Binder design against a DUF669 domain-containing protein

A tryptophan is the most distinctive residue at this site on a DUF669 domain-containing protein from Bacillota. It sits on a strand among charged and polar neighbors, a broad aromatic surface that a binder can cover. The structures here are computer models and the binding outcomes are scores computed from those modelled interfaces; nothing has been measured.

Target sequence: MADHELQWDSEIEKDGGEFIVLPAGEYDFTVTKFERGRFAGSDKLPACNQAKLTLTIHSPQGDVDVFDNLYLHTITEGLLSNFFAGIGQKKKGEKLRMNWGTVVGATGRVKLEVHEWTGNDGQPKKNNQVKTFIPADEVKQPGYTTPFPTQGSGFTPGQF
Starting minibinder, 94 residues: GNRALARLLRLLRAQPNSDARIDALYEQVKKHGRYIDQMVLDDILQSVLGLPASRIREALSDDDIENIANSFRIEAAAGDFTRAAFRRLLEKSQ

Folding the sequences together gives this model.
Amino acid sequence: MADHELQWDSEIEKDGGEFIVLPAGEYDFTVTKFERGRFAGSDKLPACNQAKLTLTIHSPQGDVDVFDNLYLHTITEGLLSNFFAGIGQKKKGEKLRMNWGTVVGATGRVKLEVHEWTGNDGQPKKNNQVKTFIPADEVKQPGYTTPFPTQGSGFTPGQF
Amino acid sequence: GNRALARLLRLLRAQPNSDARIDALYEQVKKHGRYIDQMVLDDILQSVLGLPASRIREALSDDDIENIANSFRIEAAAGDFTRAAFRRLLEKSQ
């Protein structure tokens, strides 16, 4: 049925919020929920602990929740590293002792994509999927640049 | 084992033409690949089994659906996911 004006007594069915699908792109996010889970195992990934994340995506259209799973296994270690780099807790090549107690409230940028499919009723459907986390040290700060030349070579101890 | 996969195989085998339905399931799982989540899986199962969601939920809990979706997503993410591998995944869950 095409979009139309509703009457004061019209029936409504669709729920708000859960139908918002963001265009593919990069967005700021906050980790708003973390739950521990257990993956039962498959052929390519043995049974292991699972991190179930809710990412609240901040967009001009409003906040949208996107869910992501991480698996605590060396086979998927790179994806764990990408997440922790995304929230600013790991640099490339660095050894990190994971601390899941600090992930709720963490922020970063994430690249989202859109997955589209035809539902079992023939209706087009889509949702957002996490494509990758953007490492915190690769996030650009628009509107501010350091003019050249730089301050020459210089290590400044104690600056963070 | 994965008890959720075992329950799914039992449900598939309870339907007529179970081999054809398992092949159809493989094709859908391969098609969706790494994008399979609970939402996508719900649609796949209703189509493959010819059952409404309420009937599927009589055999498969929400936790079962989540575990199956995770298993399929992980298995189908790489380009080496064959029909034989899929059937072994289901059969090994027994």
């Amino acid at each position: 049925m095409a979009d139309h004006e509703l009457q004061w007594d019209s029936e409504i069915e669709k729920d708000g919020g859960e139908f918002i699908v963001l265009p593919a792109g990069e967005y700021d996010f906050t980790v708003t929920k973390f739950e521990r889970g257990r993956f039962a195992g498959s052929d390519k990934l043995p049974a292991c602990n699972q991190a179930k994340l809710t990412l609240t995506i901040h967009s001009p259209q409003g906040d949208v929740d996107v869910f992501d799973n991480l698996y605590l296994h060396t086979i998927t270690e790179g994806l764990l590293s990408n997440f922790f780099a995304g929230i600013g807790q790991k640099k490339k090549g660095e050894k990190l002792r994971m601390n899941w107690g600090t992930v709720v409230g963490a922020t970063g940028r994430v690249k989202l994509e859109v997955h589209e499919w035809t539902g079992n009723d023939g209706q087009p459907k889509k949702n957002n999927q996490v494509k990758t986390f953007i490492p915190a040290d690769e996030v650009k700060q628009p509107g501010y640049t350091t003019p050249f030349p730089t301050q020459g070579s210089g290590f400044t101890p104690g600056q963070f | 084992g994965n008890r959720a996969l075992a329950r799914l195989l039992r449900l598939l085998r309870a339907q007529p033409n179970s081999d054809a339905r398992i092949d159809a399931l493989y094709e859908q799982v391969k098609k969706h690949g790494r994008y399979i989540d609970q939402m996508v899986l719900d649609d796949i199962l209703q189509s493959v089994l010819g059952l409404p969601a309420s009937r599927i939920r009589e055999a498969l809990s929400d936790d079962d659906i989540e575990n199956i979706a995770n298993s399929f997503r992980i298995e189908a993410a790489a380009g080496d996911f064959t029909r034989a591998a899929f059937r072994r995944l289901l059969e090994k869950s027994q």

The tryptophan is W117 of the target. In the starting model, the binder's H32, M39 and V40 pack on it, and D43 hydrogen-bonds to it. Nearby, binder R34 forms a salt bridge with target E113. Across the site, the binder's helix 5 covers target F39 and Y71, while its E75 and D80 meet the loop around target K44. The starting design is the first incumbent, and each round changes the incumbent of the moment.

1. The first mutation is N67V, in the binder's helix 5. With N67V, predicted binding comes out weaker than for the incumbent, which stays. N67 hydrogen-bonds through its side chain to the backbone of target A40. V67 only grazes F39 and A40. Valine's side chain cannot hydrogen-bond, which probably accounts for much of the loss. The salt bridge between binder D80 and target K44 also disappears from the model, so the damage may not be purely local.

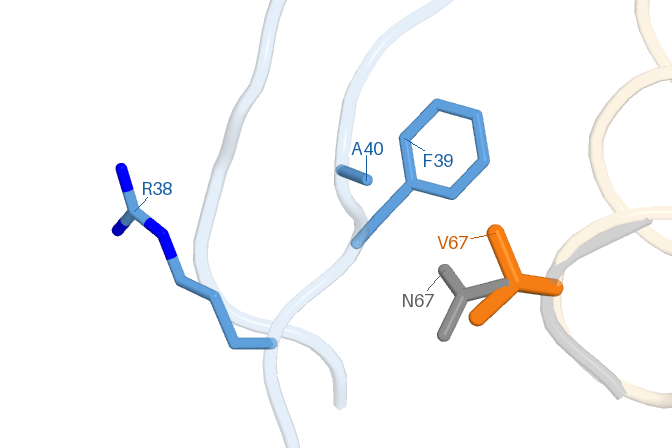
N67V in close-up, with the old side chain in gray, the new one in orange, and target residues R38, F39 and A40 in blue. Only one of the repeated predictions is pictured each time, with dashes for its possible hydrogen bonds; a bond that most other predictions lack is treated as absent in the text.

2. The next mutation is D80E, in a binder loop facing target K44. The change seems not to matter for predicted binding, and the incumbent is kept. D80 makes a salt bridge with K44. In the new model E80 no longer does, but its backbone hydrogen-bonds to K44, as does the backbone of binder A78. These new bonds may make up for the lost charge pairing.

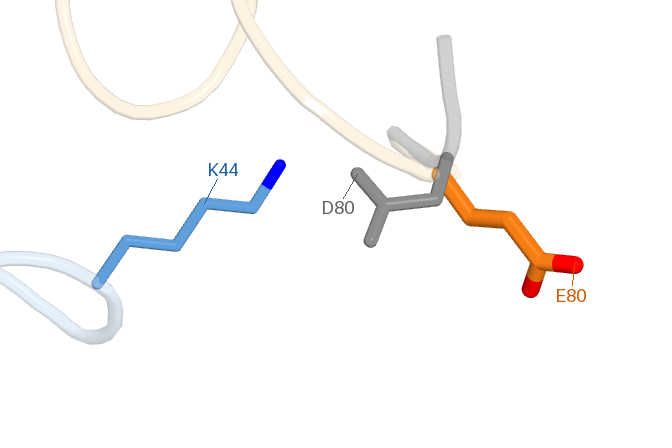
D80E in close-up, with target residue K44.

3. M39H changes a helix 3 residue that lies against the target's tryptophan. The M39H variant, modelled in complex with the target, is seemingly a weaker binder, so M39 remains. M39 packs on W117, whereas H39 hardly reaches it. Histidine is more polar than methionine and probably a poorer partner for this aromatic surface. A new hydrogen bond from binder S71 to the backbone of target G41 does not rescue the prediction.

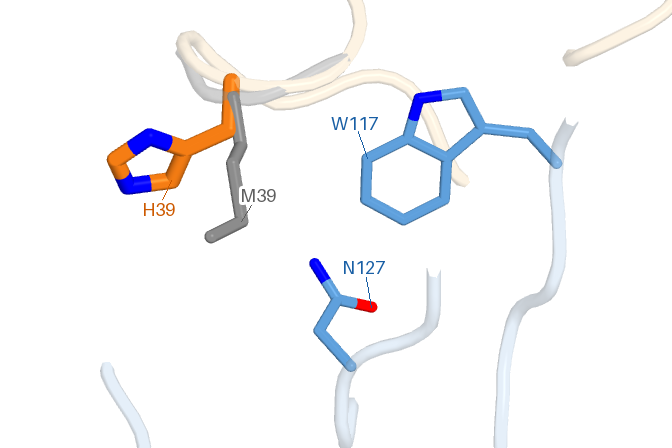
M39H in close-up, with target residues W117 and N127.

4. Two mutations come together here: N2Q in the binder's N-terminal loop and H32Y in helix 2. Scored against the target, N2Q + H32Y shows a large predicted loss in affinity, and the incumbent stands. N2 packs on target A40 and hydrogen-bonds to the backbone of G41; Q2 keeps only a slight touch on A40. H32 hydrogen-bonds to target H115 and packs on W117. Y32 packs on both and bonds to the backbone of T118, but loses the H115 hydrogen bond. Binder N67 also lets go of the A40 backbone. The lost polar contacts plausibly contribute, but the pair cannot show which mutation does the harm.

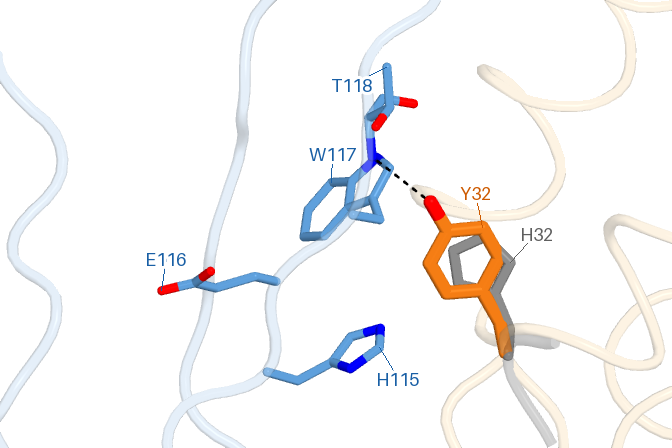
H32Y in close-up, with target residues H115, E116, W117 and T118.

5. E66D shortens an acidic side chain in helix 5, opposite target K52. With E66D, binding is predicted to be stronger than for the incumbent, and D66 is carried forward. Both E66 and D66 form a salt bridge with K52, so the charge pairing survives the loss of one methylene group. The listed contacts are otherwise unchanged and do not explain the gain.

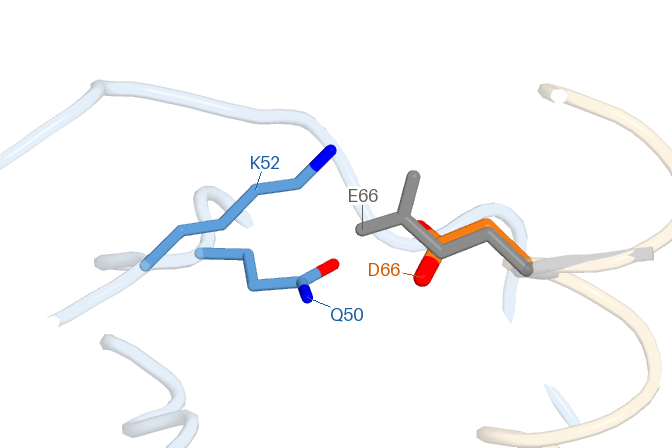
E66D in close-up, with target residues Q50 and K52.

6. V40A in helix 3 is joined by A78L in the loop after helix 5. Together, V40A + A78L seem not to matter for predicted binding, and neither is adopted. A40 still packs on target W117, despite being smaller than valine. A78 has no steady contact with the target, while L78 packs on target K44 and I75. Elsewhere the model trades contacts: binder Y35, D43 and G79 gain hydrogen bonds, while D66 loses its K52 salt bridge, N67 its bond to A40, and N70 its bond to target Q50. Gains and losses may roughly cancel, though the separate effects remain unknown.

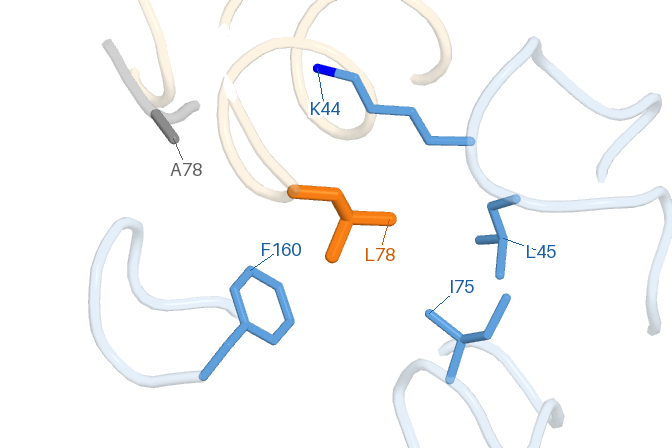
A78L in close-up, with the old binder laid onto the new pose and target residues K44, L45, I75 and F160.

7. Position 67 returns with N67G. Modelled in complex with the target, this variant is seemingly a weaker binder, and N67 is retained. Glycine has no side chain to hydrogen-bond to the A40 backbone, and G67 makes no steady contact at all. That loss is the likeliest reason for the drop, and it agrees with the result for valine. Binder N70 also loses its hydrogen bond to target Q50.

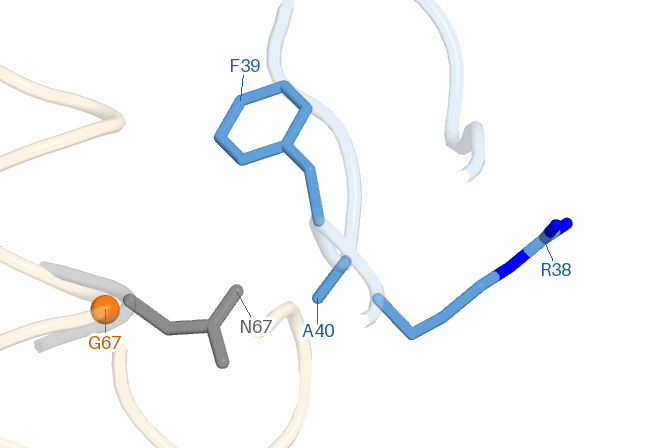
N67G in close-up, with target residues R38, F39 and A40.

8. I36L, in the loop before helix 3, is paired with A77D in helix 5. Scored against the target, I36L + A77D gives a predicted loss in affinity, and the incumbent is unchanged. Neither I36 nor L36 makes steady contact. A77 makes none either, but D77 packs on target F155 and T156 and hydrogen-bonds to the T156 backbone. Binder N70 loses its bond to Q50. The new contacts evidently do not secure a better prediction, and the contacts leave the drop largely unexplained.

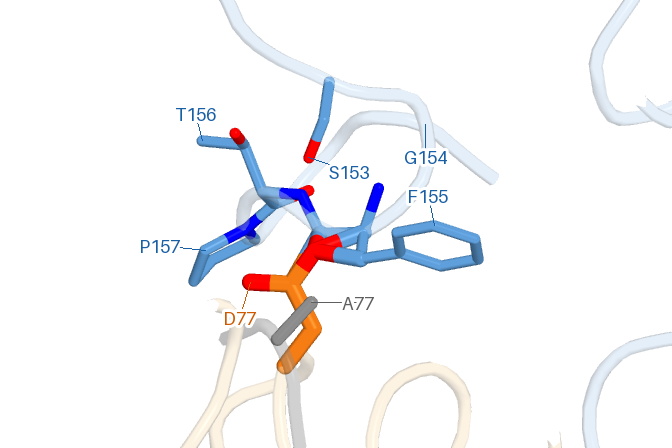
A77D in close-up, with target residues S153, G154, F155, T156 and P157.

9. R34F replaces a charged loop residue with an aromatic one. With R34F, predicted binding comes out far weaker than for the incumbent, so R34 stays. R34 forms a salt bridge with target E113; F34 merely brushes Q129. Phenylalanine carries no charge to pair with E113, probably a major part of the loss. The model also drops the D80 salt bridge with K44 and the N70 bond to Q50, while binder A78 now packs on K44.

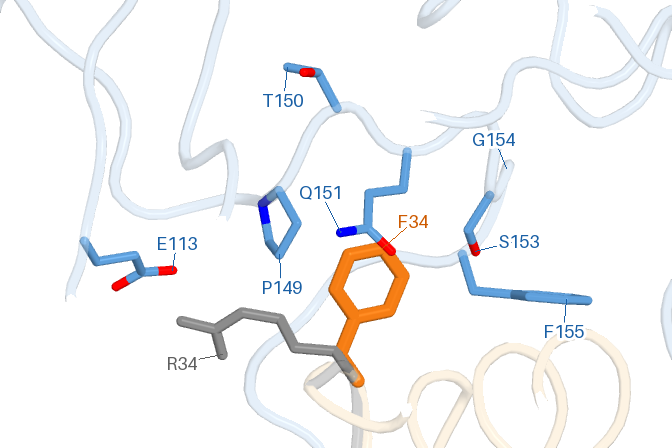
R34F in close-up, with target residues E113, P149, T150, Q151, S153, G154 and F155.

10. N70S puts a smaller polar residue in helix 5, over target F39 and Y71. The mutation seems to help predicted binding, and S70 joins D66 in the new incumbent. S70 keeps the packing on F39 and Y71 and the hydrogen bond to Y71, giving up only the bond to Q50. Around it, binder D66 gains a hydrogen bond to target N69 and M39 packs on N127, while D43 stops packing on K125. A smaller side chain may simply fit better here, with the neighboring gains adding to the effect.

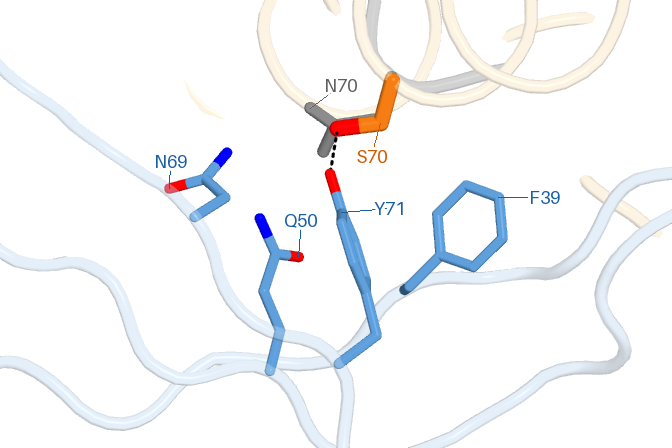
N70S in close-up, with target residues F39, Q50, N69 and Y71.

11. I74W places a large aromatic side chain in helix 5. The I74W variant, modelled in complex with the target, is seemingly no different as a binder, and I74 is kept. I74 packs on target F39, L45 and Y71. W74 gives up F39 but holds the other two and adds target T76 and L79. Binder S71 now packs on F39 and bonds to the G41 backbone. The extra reach probably offsets what is lost.

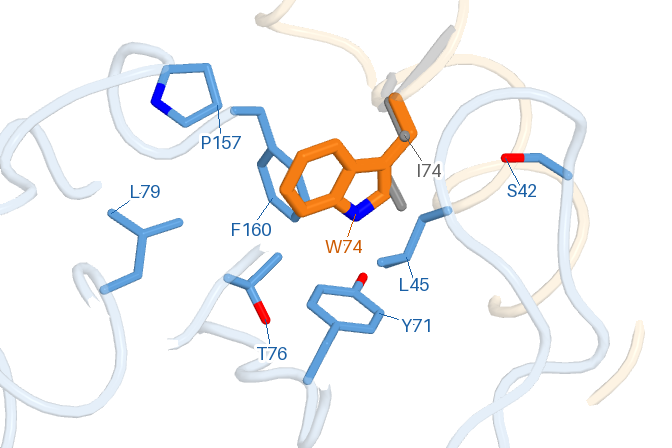
I74W in close-up, with target residues S42, L45, Y71, T76, L79, P157 and F160.

12. Q46N shortens a polar side chain in helix 3, next to target N120. Scored against the target, it brings no predicted change in affinity, and Q46 remains. Both residues hydrogen-bond to N120; only Q46 also packs on it. Asparagine keeps the same amide group, which probably preserves the main contact. Binder D43 again packs on target K125.

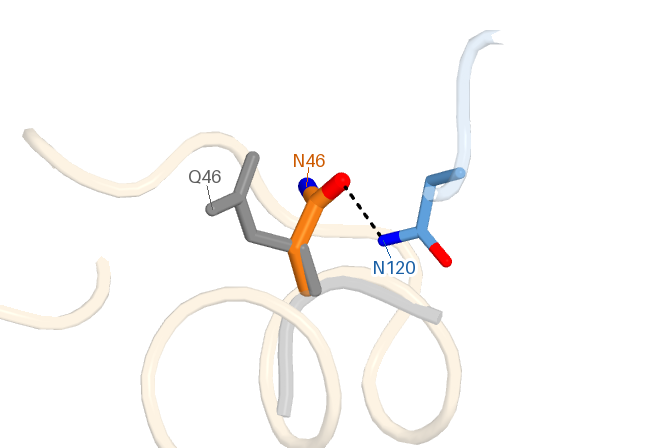
Q46N in close-up, with target residue N120.

13. H32N revisits helix 2 with a single mutation. With H32N, binding is predicted to be about equal to the incumbent's, and H32 stays in place. N32 keeps the hydrogen bond to target H115 and packs on it, but no longer on W117. Binder M39 also loses packing on target F19 and N127. Keeping the polar contact may be enough to hold binding level.

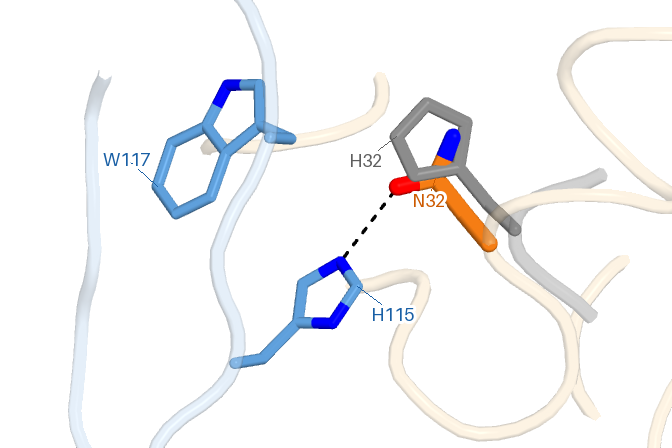
H32N in close-up, with target residues H115 and W117.

14. K92N removes a positive charge from helix 6, near target D43. The change seems not to matter for predicted binding, and the incumbent carries on. K92 and N92 both make only marginal contact with D43, so there is probably little here to lose. Binder M39 loses its packing on target F19, with no evident penalty.

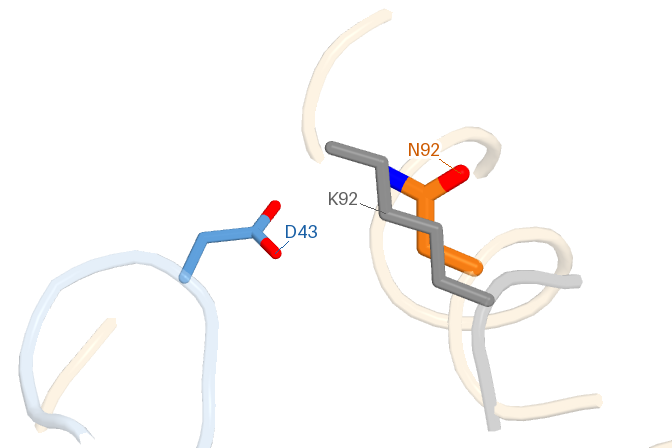
K92N in close-up, with target residue D43.

15. E75Q neutralizes an acidic residue in helix 5, beside the target's loop from S42 to K44. Modelled in complex with the target, the variant is seemingly a weaker binder, and E75 is retained. Both residues pack on S42, D43 and K44 and hydrogen-bond to the K44 backbone. Q75 loses the bonds to S42 and to the D43 backbone, as well as its own backbone's bond to K44. Those losses probably outweigh any relief from removing a negative charge close to D43.

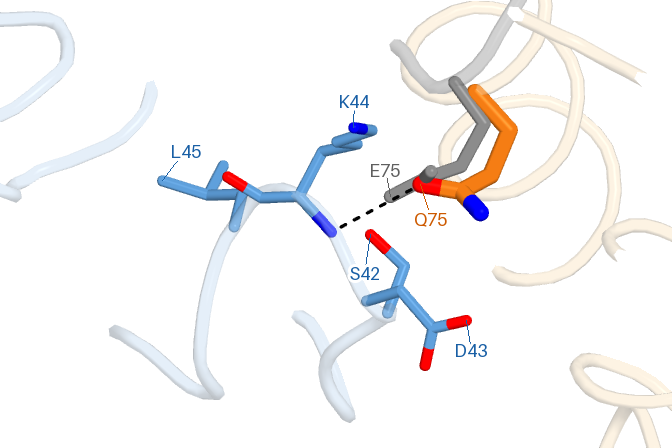
E75Q in close-up, with target residues S42, D43, K44 and L45.

16. Y35H, in the loop before helix 3, comes with S71A in helix 5. Scored against the target, Y35H + S71A gives a predicted gain in affinity, and both become part of the incumbent. Y35 packs on target E113, H115 and Q129. H35 keeps only the H115 packing, but adds a side-chain hydrogen bond to Q129 beside the existing backbone one. S71 only skims F39, G41 and S42, while A71 packs on F39. Less polarity against F39 and a new polar contact at Q129 could both help; the pair does not separate them.

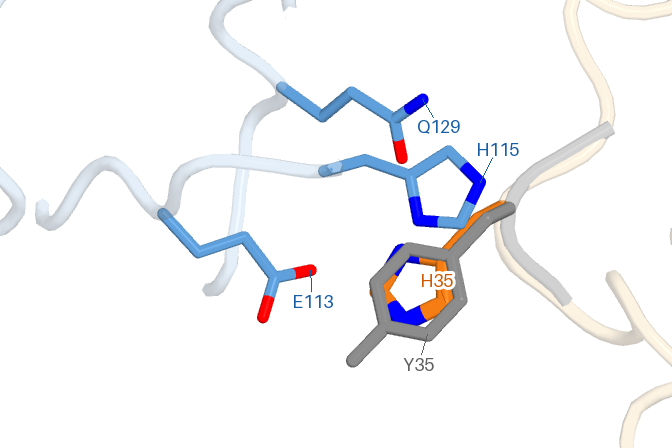
Y35H in close-up, with target residues E113, H115 and Q129.

The last incumbent is the best design overall. It carries Y35H, E66D, N70S and S71A, and its predicted binding is far stronger than that of the starting design.

Final design: GNRALARLLRLLRAQPNSDARIDALYEQVKKHGRHIDQMVLDDILQSVLGLPASRIREALSDDDIDNIASAFRIEAAAGDFTRAAFRRLLEKSQ

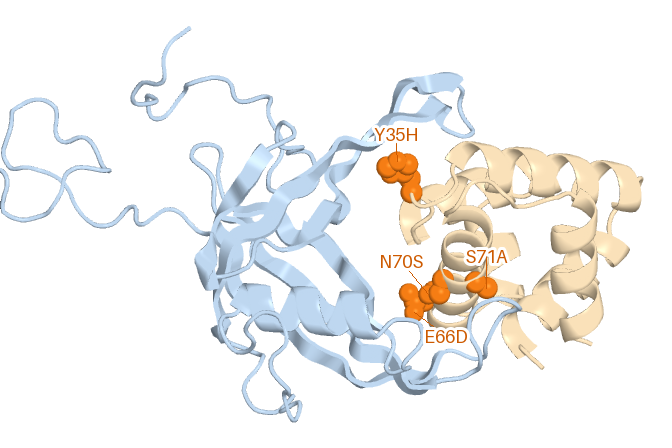
The whole final complex, with the target in pale blue, the binder in pale orange, and the side chains that differ from the start as orange spheres.

What does this target want from a binder? The predictions favor a positive charge at binder position 34 to meet E113, and phenylalanine there is heavily penalized. Position 67 calls for asparagine, which can reach the A40 backbone; valine and glycine both fall short. Position 75 favors glutamate over glutamine, even with D43 nearby.

Against W117, methionine at position 39 is preferred to histidine. Position 32 tolerates asparagine, which keeps the H115 bond; tyrosine was tried only alongside N2Q, so its own effect is unsettled. In helix 5, a short acid at 66 suits K52, and a small polar serine at 70 suits F39 and Y71 even without a bond to Q50. Histidine at 35 and alanine at 71 are favored as a pair, with their shares unknown.

Other positions are more forgiving. Isoleucine and tryptophan score alike at 74, glutamine and asparagine at 46, aspartate and glutamate at 80, and lysine and asparagine at 92. The main things to avoid are giving up the charge at 34 or the side-chain hydrogen bond at 67, and counting new contacts as gains in themselves: I36L + A77D adds several and is still predicted to bind less well.